Interviewer: The target is the anti-CBASS protein Acb1: MSEEELSLGYISVKVIPTQEGILKDKVLDAGCLPLDEGSYHATLIFDIHQDGVIPNVPMIPEKIFEGKVIGIKELGERKGDIISAVVLELDSPELAEEHDRLIQCGYGHSYPDYIPHISLAYKVTEEQMEDLKRQCESLIGKTFYLSGESIDWID

The starting design is a 63-residue minibinder: MPLSEDELFEEMMKEMSQEELKELLRKMVKEGHPPELIHMVFMMGVFKRKGLAGKISPLQYVF

Here is the predicted structure of the unmutated complex.
């Protein structure tokens, strides 16, 4: 594999501002560190391109995606007893369809399996995870709205 | 004064050009590092370009 250039692409949508407070309050009440303002999001694509070309596919920043919370889970490898990330799992055909559209337009996805989710907190203890589950239990079935599709890359 | 993994990567980003960052990322890919670690280093670079280094943790965008 001859790689003259490396290009990386990260595409995401953000939880609408009026709903970020709901997430921040739950995270704070669980004793966890909330994300910075504007950072609650759902990833659509993280792509490592070793052919040096990022697909030239327009973002659709005006589209509002819906996602219904169906669970709370951890992602990533643990370091000892520390959980890497805690997320709200979403049932969102719209996000899944946009992910698939981006894949078919030439992006890759460097994580295994795509399951739409909103990241809540990082580097969480097991005790904090149990508190997060309790605080976020009432969110099961709630619809979140996400928009502002954007791409970041290094070129 | 031991550095965490995050602190080490942040220090590296402060001292690297974009070309050096791309070379590090290429090496991490070749060596088979986890995608989330590559993603974190990548976001450090994005935030440095945007003037956000030290203001927003790149970890918040992994996953």
């Amino acid at each position: 594999m001859s790689e003259e250039e490396l290009s990386l692409g990260y595409i995401s949508v953000k939880v609408i501002p009026t709903q970020e407070g709901i997430l921040k309050d739950k995270v704070l009440d669980a004793g966890c560190l909330p994300l910075d303002e504007g950072s609650y999001h759902a990833t659509l694509i993280f792509d490592i391109h070793q052919d040096g070309v990022i697909p030239n596919v327009p973002m659709i920043p005006e589209k509002i995606f819906e996602g219904k919370v169906i669970g709370i889970k951890e992602l990533g490898e643990r370091k000892g007893d520390i959980i890497s990330a805690v997320v709200l799992e979403l049932d969102s055909p719209e996000l899944a369809e946009e992910h698939d559209r981006l894949i078919q337009c030439g992006y890759g996805h460097s994580y295994p399996d795509y399951i739409p989710h909103i990241s809540l907190a990082y580097k969480v203890t097991e005790e904090q995870m149990e508190d997060l589950k309790r605080q976020c239990e009432s969110l099961i079935g709630k619809t979140f709205y996400l928009s502002g599709e954007s791409i970041d890359w290094i070129d | 004064m031991p550095l965490s993994e995050d602190e080490l990567f942040e220090e590296m980003m402060k001292e690297m050009s974009q070309e050096e960052l791309k070379e590090l990322l290429r090496k991490m890919v070749k060596e088979g590092h986890p995608p989330e670690l590559i993603h974190m280093v990548f976001m450090m670079g994005v935030f440095k370009r945007k003037g956000l280094a030290g203001k927003i943790s790149p970890l918040q965008y992994v996953f």

Where does it sit?

Designer: Its third helix lies across target Tyr10, Phe46, Tyr111 and the strand from Asp152 to Ile154. Its second helix touches target Leu6, Leu8 and Ile154, and its first forms salt bridges with Lys79 and Lys123. The tail runs past target Ser39 and Tyr122, ending near Leu75. All structures and binding outcomes here are computed, not measured. Each mutant is compared with the baseline, the best design so far.

Interviewer: Take valine 29 to methionine with phenylalanine 63 to aspartate. The valine touches target Ile48, and the phenylalanine Leu75, Gly76, Ala85 and Tyr111. Is recognition compromised?

Designer: Yes, severely, in the prediction, and no reliable pose emerges. Aspartate probably suits that largely nonpolar pocket poorly, though the methionine may contribute.

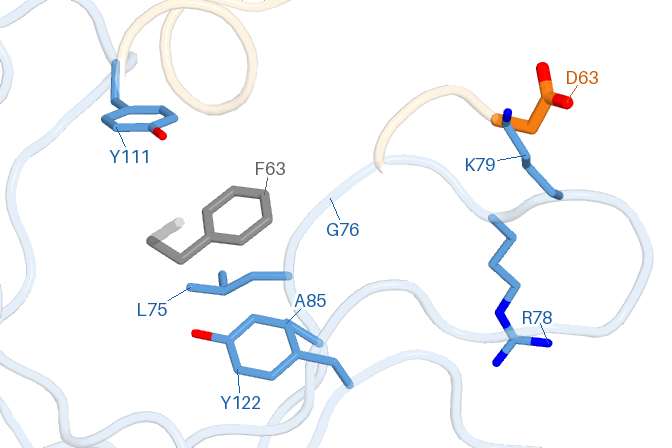
Phenylalanine 63 to aspartate, overlaid on the earlier pose near target Leu75 and Tyr111, with the old side chain gray, the new orange and target residues blue. Only one of the repeated predictions is pictured each time, with dashes for its possible hydrogen bonds; only those that persist from model to model count as bonds in the text.

Interviewer: Say whether aspartate 6 to isoleucine with isoleucine 38 to lysine raises predicted binding. They originally pair with target Lys123 and rest on Ile48, respectively.

Designer: It doesn't; it lowers it sharply, leaving the placement uncertain. Giving up a salt bridge and putting charge on a hydrophobic contact could both hurt.

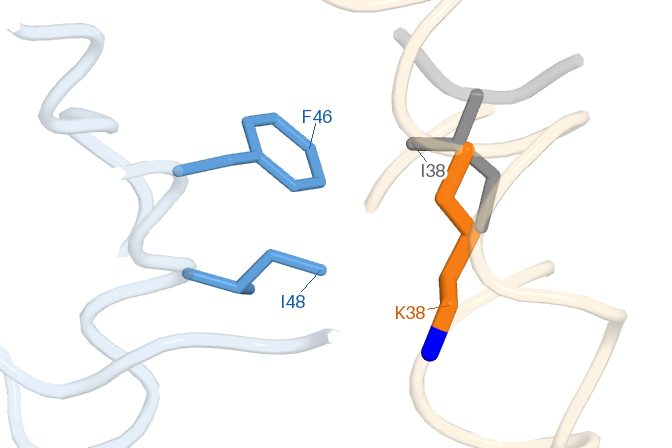
Isoleucine 38 to lysine, by target Phe46 and Ile48.

Interviewer: Estimate the effect of proline 35 to isoleucine with glycine 45 to serine. The proline contacts target Ser110 and Tyr111; the glycine grazes Ile154.

Designer: The pair likely improves binding and becomes the baseline. Ile35 adds target Phe46 to its contacts, and Ser45 settles against Ile154. Fuller packing or a steadier helix could explain it, but neither substitution is tested alone.

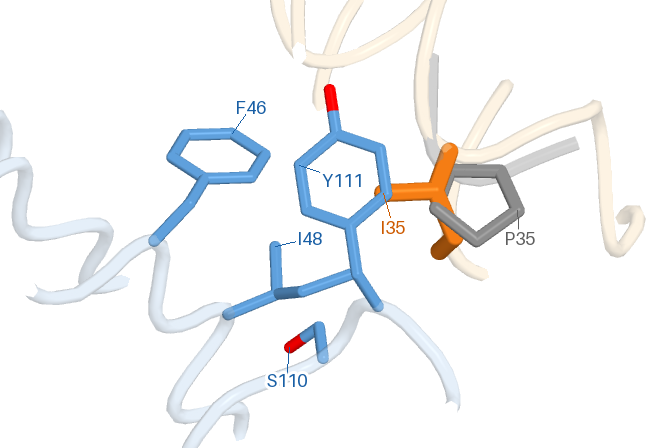
Proline 35 to isoleucine, among target Phe46, Ser110 and Tyr111.

Interviewer: Is the binder worse after arginine 26 to lysine and isoleucine 56 to tyrosine? The arginine brushes target Leu6, the isoleucine Asp36 and Ser39.

Designer: No, it is predicted to bind about the same, so the baseline stays. Lys26 rests on target Leu6, while Tyr56 only skims the Asp36 loop. Both positions seem peripheral.

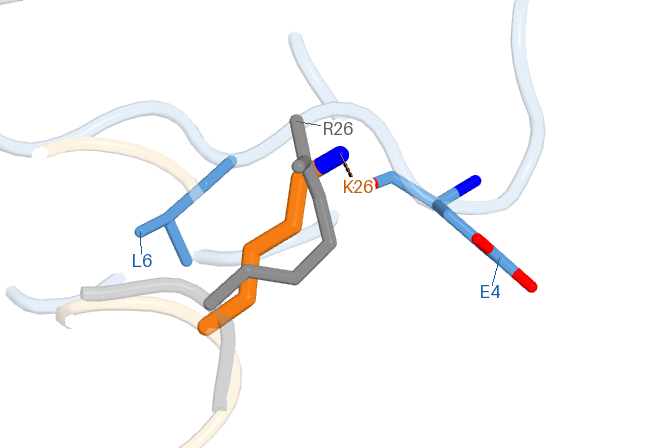
Arginine 26 to lysine, near target Glu4 and Leu6.

Interviewer: Should glutamate 5 to glutamine with phenylalanine 42 to isoleucine go into affinity maturation? The glutamate pairs with target Lys79; the ring contacts Leu8, Tyr10, Phe46 and Asp152 through Ile154.

Designer: No; predicted binding collapses, with no dependable pose. Isoleucine probably cannot span the ring's broad seat, and glutamine also gives up the charge pairing.

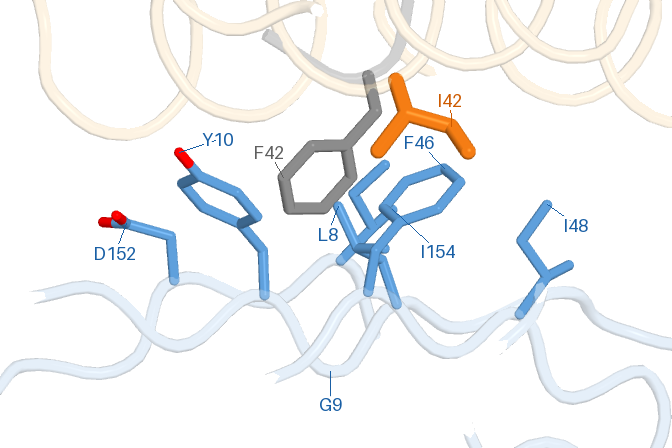
Phenylalanine 42 to isoleucine, amid target Leu8, Tyr10, Phe46 and Ile154.

Interviewer: Do isoleucine 35 to histidine and serine 45 to phenylalanine compromise recognition? The isoleucine contacts target Phe46, Ser110 and Tyr111, the serine Ile154.

Designer: Yes, modelled recognition suffers badly. His35 hydrogen-bonds to the target's Ser110 backbone and reaches Ile48, but leaves Phe46. The binder's Phe45 still touches Ile154, though its bulk may fit poorly.

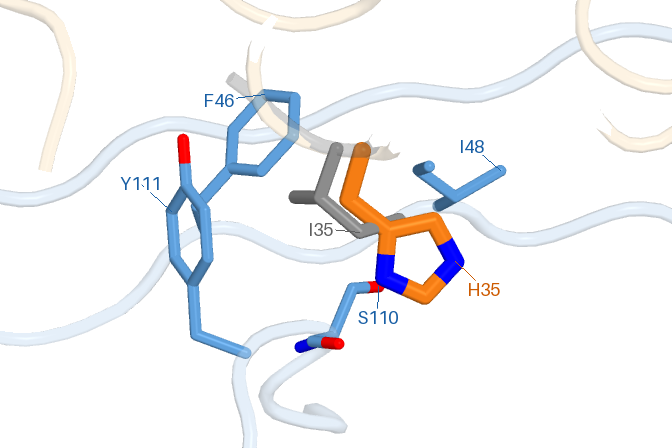
Isoleucine 35 to histidine, near target Phe46, Ile48, Ser110 and Tyr111.

Interviewer: Does tyrosine 61 to arginine with phenylalanine 63 to tryptophan raise predicted binding? The tyrosine touches target Tyr10 and His41 and hydrogen-bonds to Ser39; the phenylalanine occupies the Leu75 pocket.

Designer: It doesn't; it lowers it greatly. Arg61 finds no stable partner. Trp63 keeps only target Gly76 and Tyr111 and loses its backbone hydrogen bonds, suggesting the larger ring cannot seat properly.

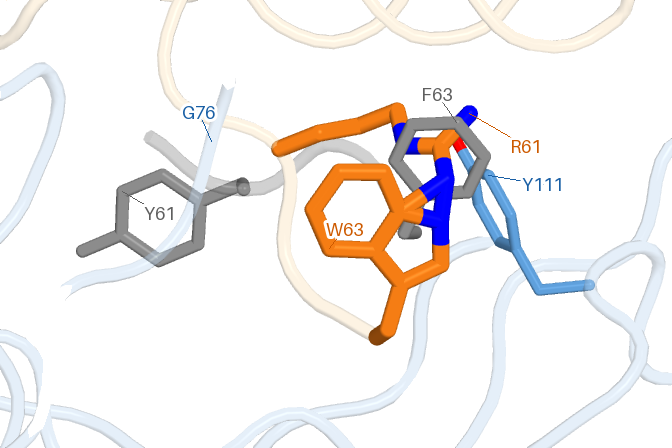
Phenylalanine 63 to tryptophan and tyrosine 61 to arginine, with the old binder overlaid on the new pose near target Gly76 and Tyr111.

Interviewer: What is your estimate for isoleucine 35 to aspartate with serine 45 to phenylalanine? Those are the residues on the target's Phe46 patch and Ile154.

Designer: They likely impair binding heavily, and no trustworthy pose remains. Charge beside aromatic rings is a plausible cause, but the bulky residue at 45 is also present again.

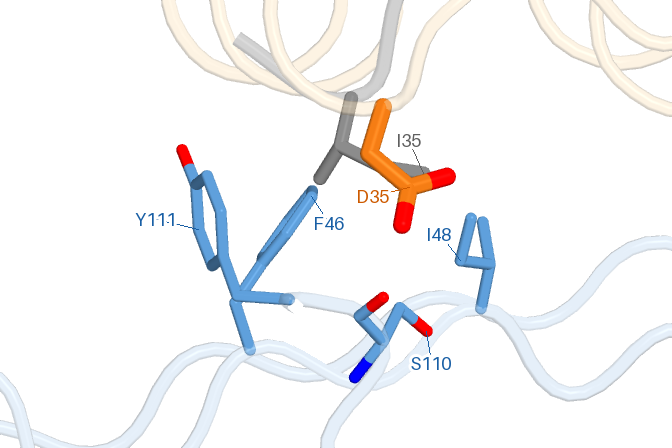
Isoleucine 35 to aspartate, overlaid on the earlier pose near target Phe46 and Tyr111.

Interviewer: Is it a worse binder after isoleucine 35 to leucine and phenylalanine 63 to isoleucine, at the target's Phe46 patch and Leu75 pocket?

Designer: Yes, it is expected to bind worse. Leu35 keeps the same partners, although binder Ile38 loses target Phe46. Ile63 retains its backbone hydrogen bonds but misses target Gly76 and Ala85, so it probably underfills the pocket.

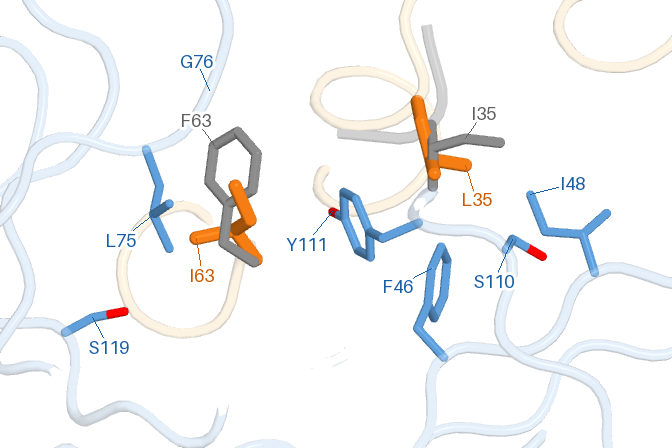
Phenylalanine 63 to isoleucine and isoleucine 35 to leucine, near target Leu75, Tyr111 and Phe46.

Interviewer: Should valine 46 to isoleucine with isoleucine 56 to lysine go forward? The valine rests on target Asp152; the isoleucine skims Asp36 and Ser39.

Designer: Yes; the pair seems to boost predicted binding and becomes the baseline. Ile46 reaches target Ile154 as well, and Lys56 lies loosely by the acidic Asp36 and Glu37. Extra packing and favorable charge may both help, although binder Gln60 loses a hydrogen bond to Asp36.

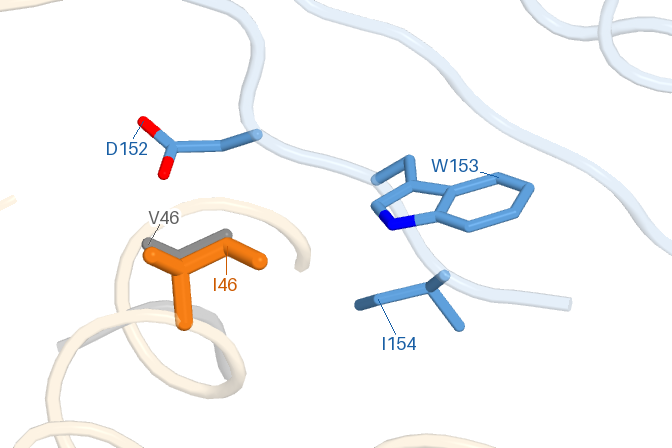
Valine 46 to isoleucine, beside target Asp152, Trp153 and Ile154.

Interviewer: Is recognition compromised by leucine 24 to lysine with tyrosine 61 to phenylalanine? The leucine has no lasting target contact; the tyrosine hydrogen-bonds to target Ser39.

Designer: Yes, the predicted loss is large. Phe61 still lies against target Tyr10 and Ser39 but lacks the hydroxyl for that bond. Lys24 stays off the target and might disturb the binder's own fold.

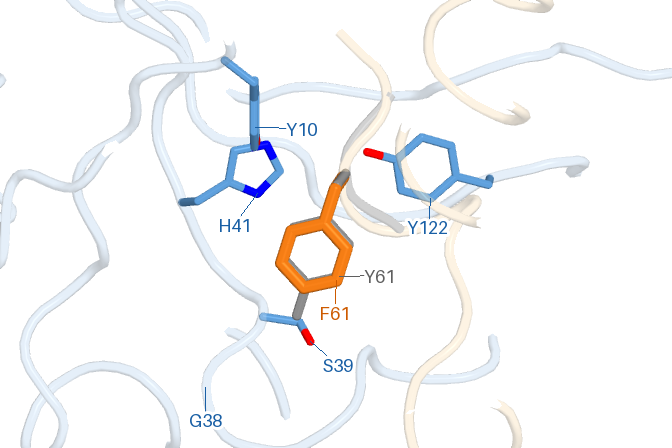
Tyrosine 61 to phenylalanine, near target Tyr10, Ser39 and His41.

Interviewer: Say whether lysine 30 to tyrosine with histidine 39 to phenylalanine raises predicted binding. The lysine grazes target Glu4; the histidine touches Tyr10 and Phe46 and hydrogen-bonds to Tyr111.

Designer: It doesn't; it falls steeply. Tyr30 holds no contact. Phe39 keeps the packing but cannot make the hydrogen bond, and several tail contacts disappear. The histidine's polar ring may help organize this region.

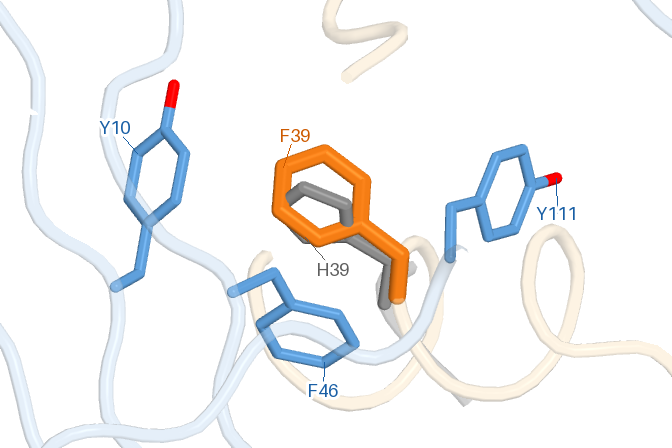
Histidine 39 to phenylalanine, among target Tyr10, Phe46 and Tyr111.

Interviewer: How do you rate isoleucine 46 to valine with serine 57 to alanine? The isoleucine contacts target Asp152 and Ile154; the serine brushes Asp36.

Designer: They likely impair binding substantially. Val46 loses target Ile154, consistent with the extra carbon being useful. Ala57 still brushes Asp36, so the contacts don't fully explain so large a drop.

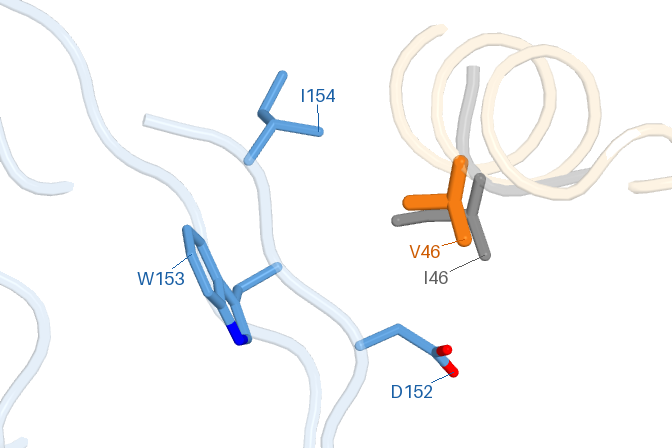
Isoleucine 46 to valine, by target Asp152 and Ile154.

Interviewer: Is the binder worse after aspartate 6 to lysine and lysine 50 to methionine? They form salt bridges with target Lys123 and Asp152, respectively.

Designer: Yes, modelled binding is weaker. Lys6 hydrogen-bonds to target Ser84 instead, and Met50 loses contact. Binder Glu7 takes over the bridge to Lys123, perhaps softening the loss.

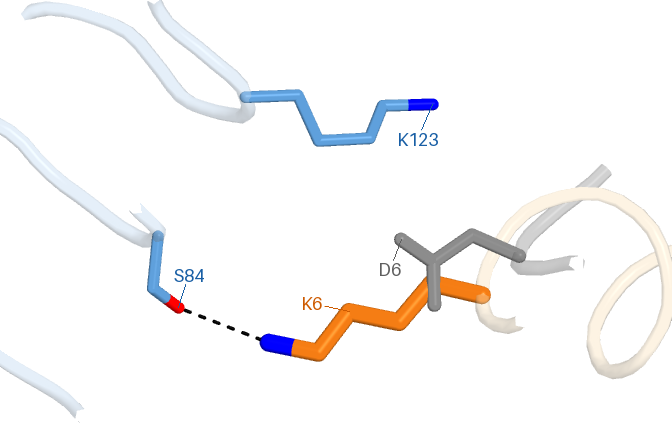
Aspartate 6 to lysine, near target Ser84 and Lys123.

Interviewer: Does isoleucine 35 to histidine with lysine 55 to glutamate belong in affinity maturation? The isoleucine sits on the target's Phe46 patch; the lysine grazes Asp36.

Designer: No; it seems to undermine predicted binding. His35 again bonds to the target's Ser110 backbone and loses Phe46, apparently a poor trade. Glu55 also brings like charge near Asp36.

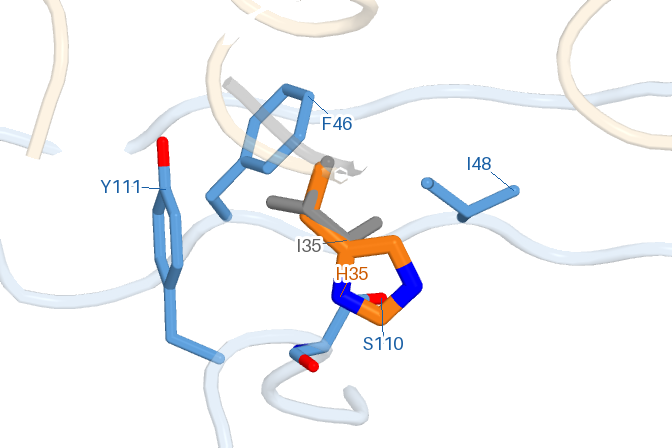
Isoleucine 35 to histidine, beside target Phe46, Ser110 and Tyr111.

Interviewer: Do isoleucine 46 to alanine and lysine 50 to leucine compromise recognition? Both original residues meet target Asp152, and the isoleucine also reaches Ile154.

Designer: Yes, markedly, by prediction. Ala46 falls short of target Ile154, and Leu50 merely skims Asp152. Losing packing and a salt bridge together probably loosens the hold on that strand.

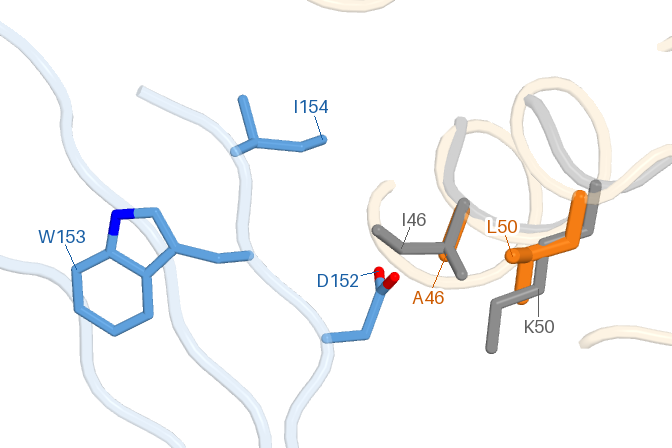
Isoleucine 46 to alanine and lysine 50 to leucine, along target Asp152 to Ile154.

Interviewer: Does phenylalanine 42 to proline with valine 62 to leucine raise predicted binding? The ring lies between target Tyr10 and Ile154; the valine's backbone bonds to Tyr122.

Designer: It doesn't; it lowers it drastically, with no convincing pose. Proline removes the ring and probably distorts the helix, obscuring any effect of the leucine.

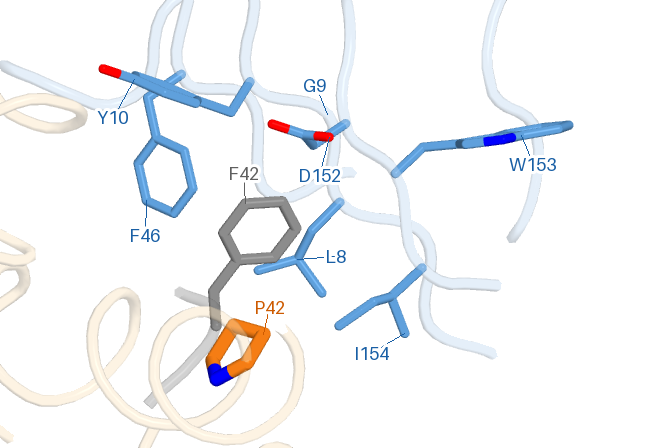
Phenylalanine 42 to proline, overlaid on the earlier pose near target Tyr10, Phe46 and Ile154.

Interviewer: Estimate the effect of phenylalanine 42 to methionine, in that same seat, with lysine 56 to arginine, which lies loosely by target Asp36 and Glu37.

Designer: They likely impair binding. Met42 keeps most partners, gaining target Gly9 and losing Asp152, while Arg56 stays peripheral. A flexible chain may replace a flat ring only partly.

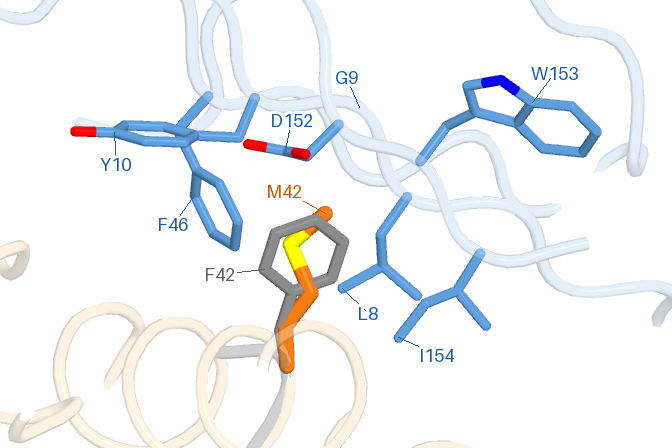
Phenylalanine 42 to methionine, among target Leu8, Gly9, Tyr10 and Phe46.

Interviewer: Is the binder worse after histidine 39 to lysine and lysine 50 to arginine? The histidine hydrogen-bonds to target Tyr111; the lysine pairs with Asp152.

Designer: Yes, it is predicted to bind worse. Arg50 preserves the salt bridge. Lys39 hydrogen-bonds to target Thr43 instead, and the tail loses bonds to Ser39, Tyr111 and Tyr122 while gaining others near Asp36. That again suggests the histidine supports the tail's placement.

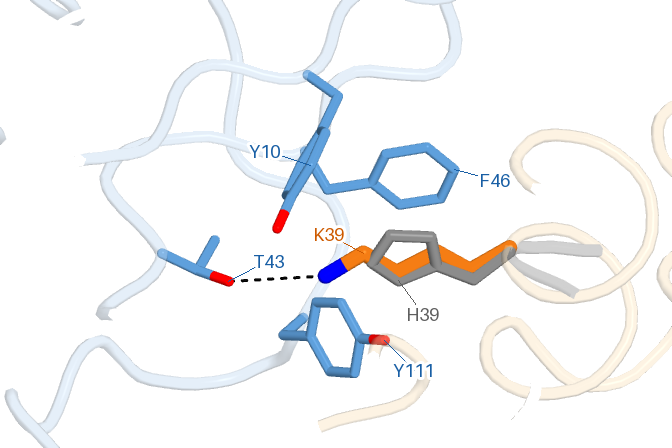
Histidine 39 to lysine, near target Tyr10, Thr43, Phe46 and Tyr111.

Interviewer: Which design comes out best?

Designer: The one carrying proline 35 to isoleucine, glycine 45 to serine, valine 46 to isoleucine and isoleucine 56 to lysine. It is predicted to bind far better than the start, with a confidently modelled interface.

Its sequence is: MPLSEDELFEEMMKEMSQEELKELLRKMVKEGHPIELIHMVFMMSIFKRKGLAGKKSPLQYVF

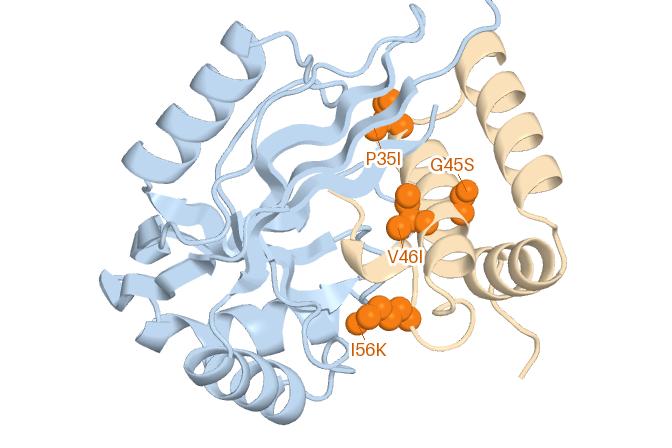
The final complex, with the target pale blue, the binder pale orange and side chains that differ from the start as orange spheres.

Interviewer: What does this target want from a binder?

Designer: Since substitutions come in pairs, individual preferences are inferences. The predictions favor a hydrophobic third helix: Phe42 between target Tyr10, Phe46 and Ile154, isoleucines at 35 and 38 against Phe46, and Ile46 reaching Ile154. They favor His39 bonding to target Tyr111 and a small serine at 45. In the tail, they favor Tyr61 with its hydroxyl on target Ser39, and Phe63 filling the Leu75 pocket. Around the edge, they favor complementary charges: binder Glu5, Asp6 and Lys50 facing target Lys79, Lys123 and Asp152, and possibly Lys56 near the acidic loop.

They disfavor charge on hydrophobic contacts, proline within the helix, phenylalanine at 45, smaller residues at 46, and replacing the rings at 39, 42, 61 or 63, even with other aromatics where those are tried.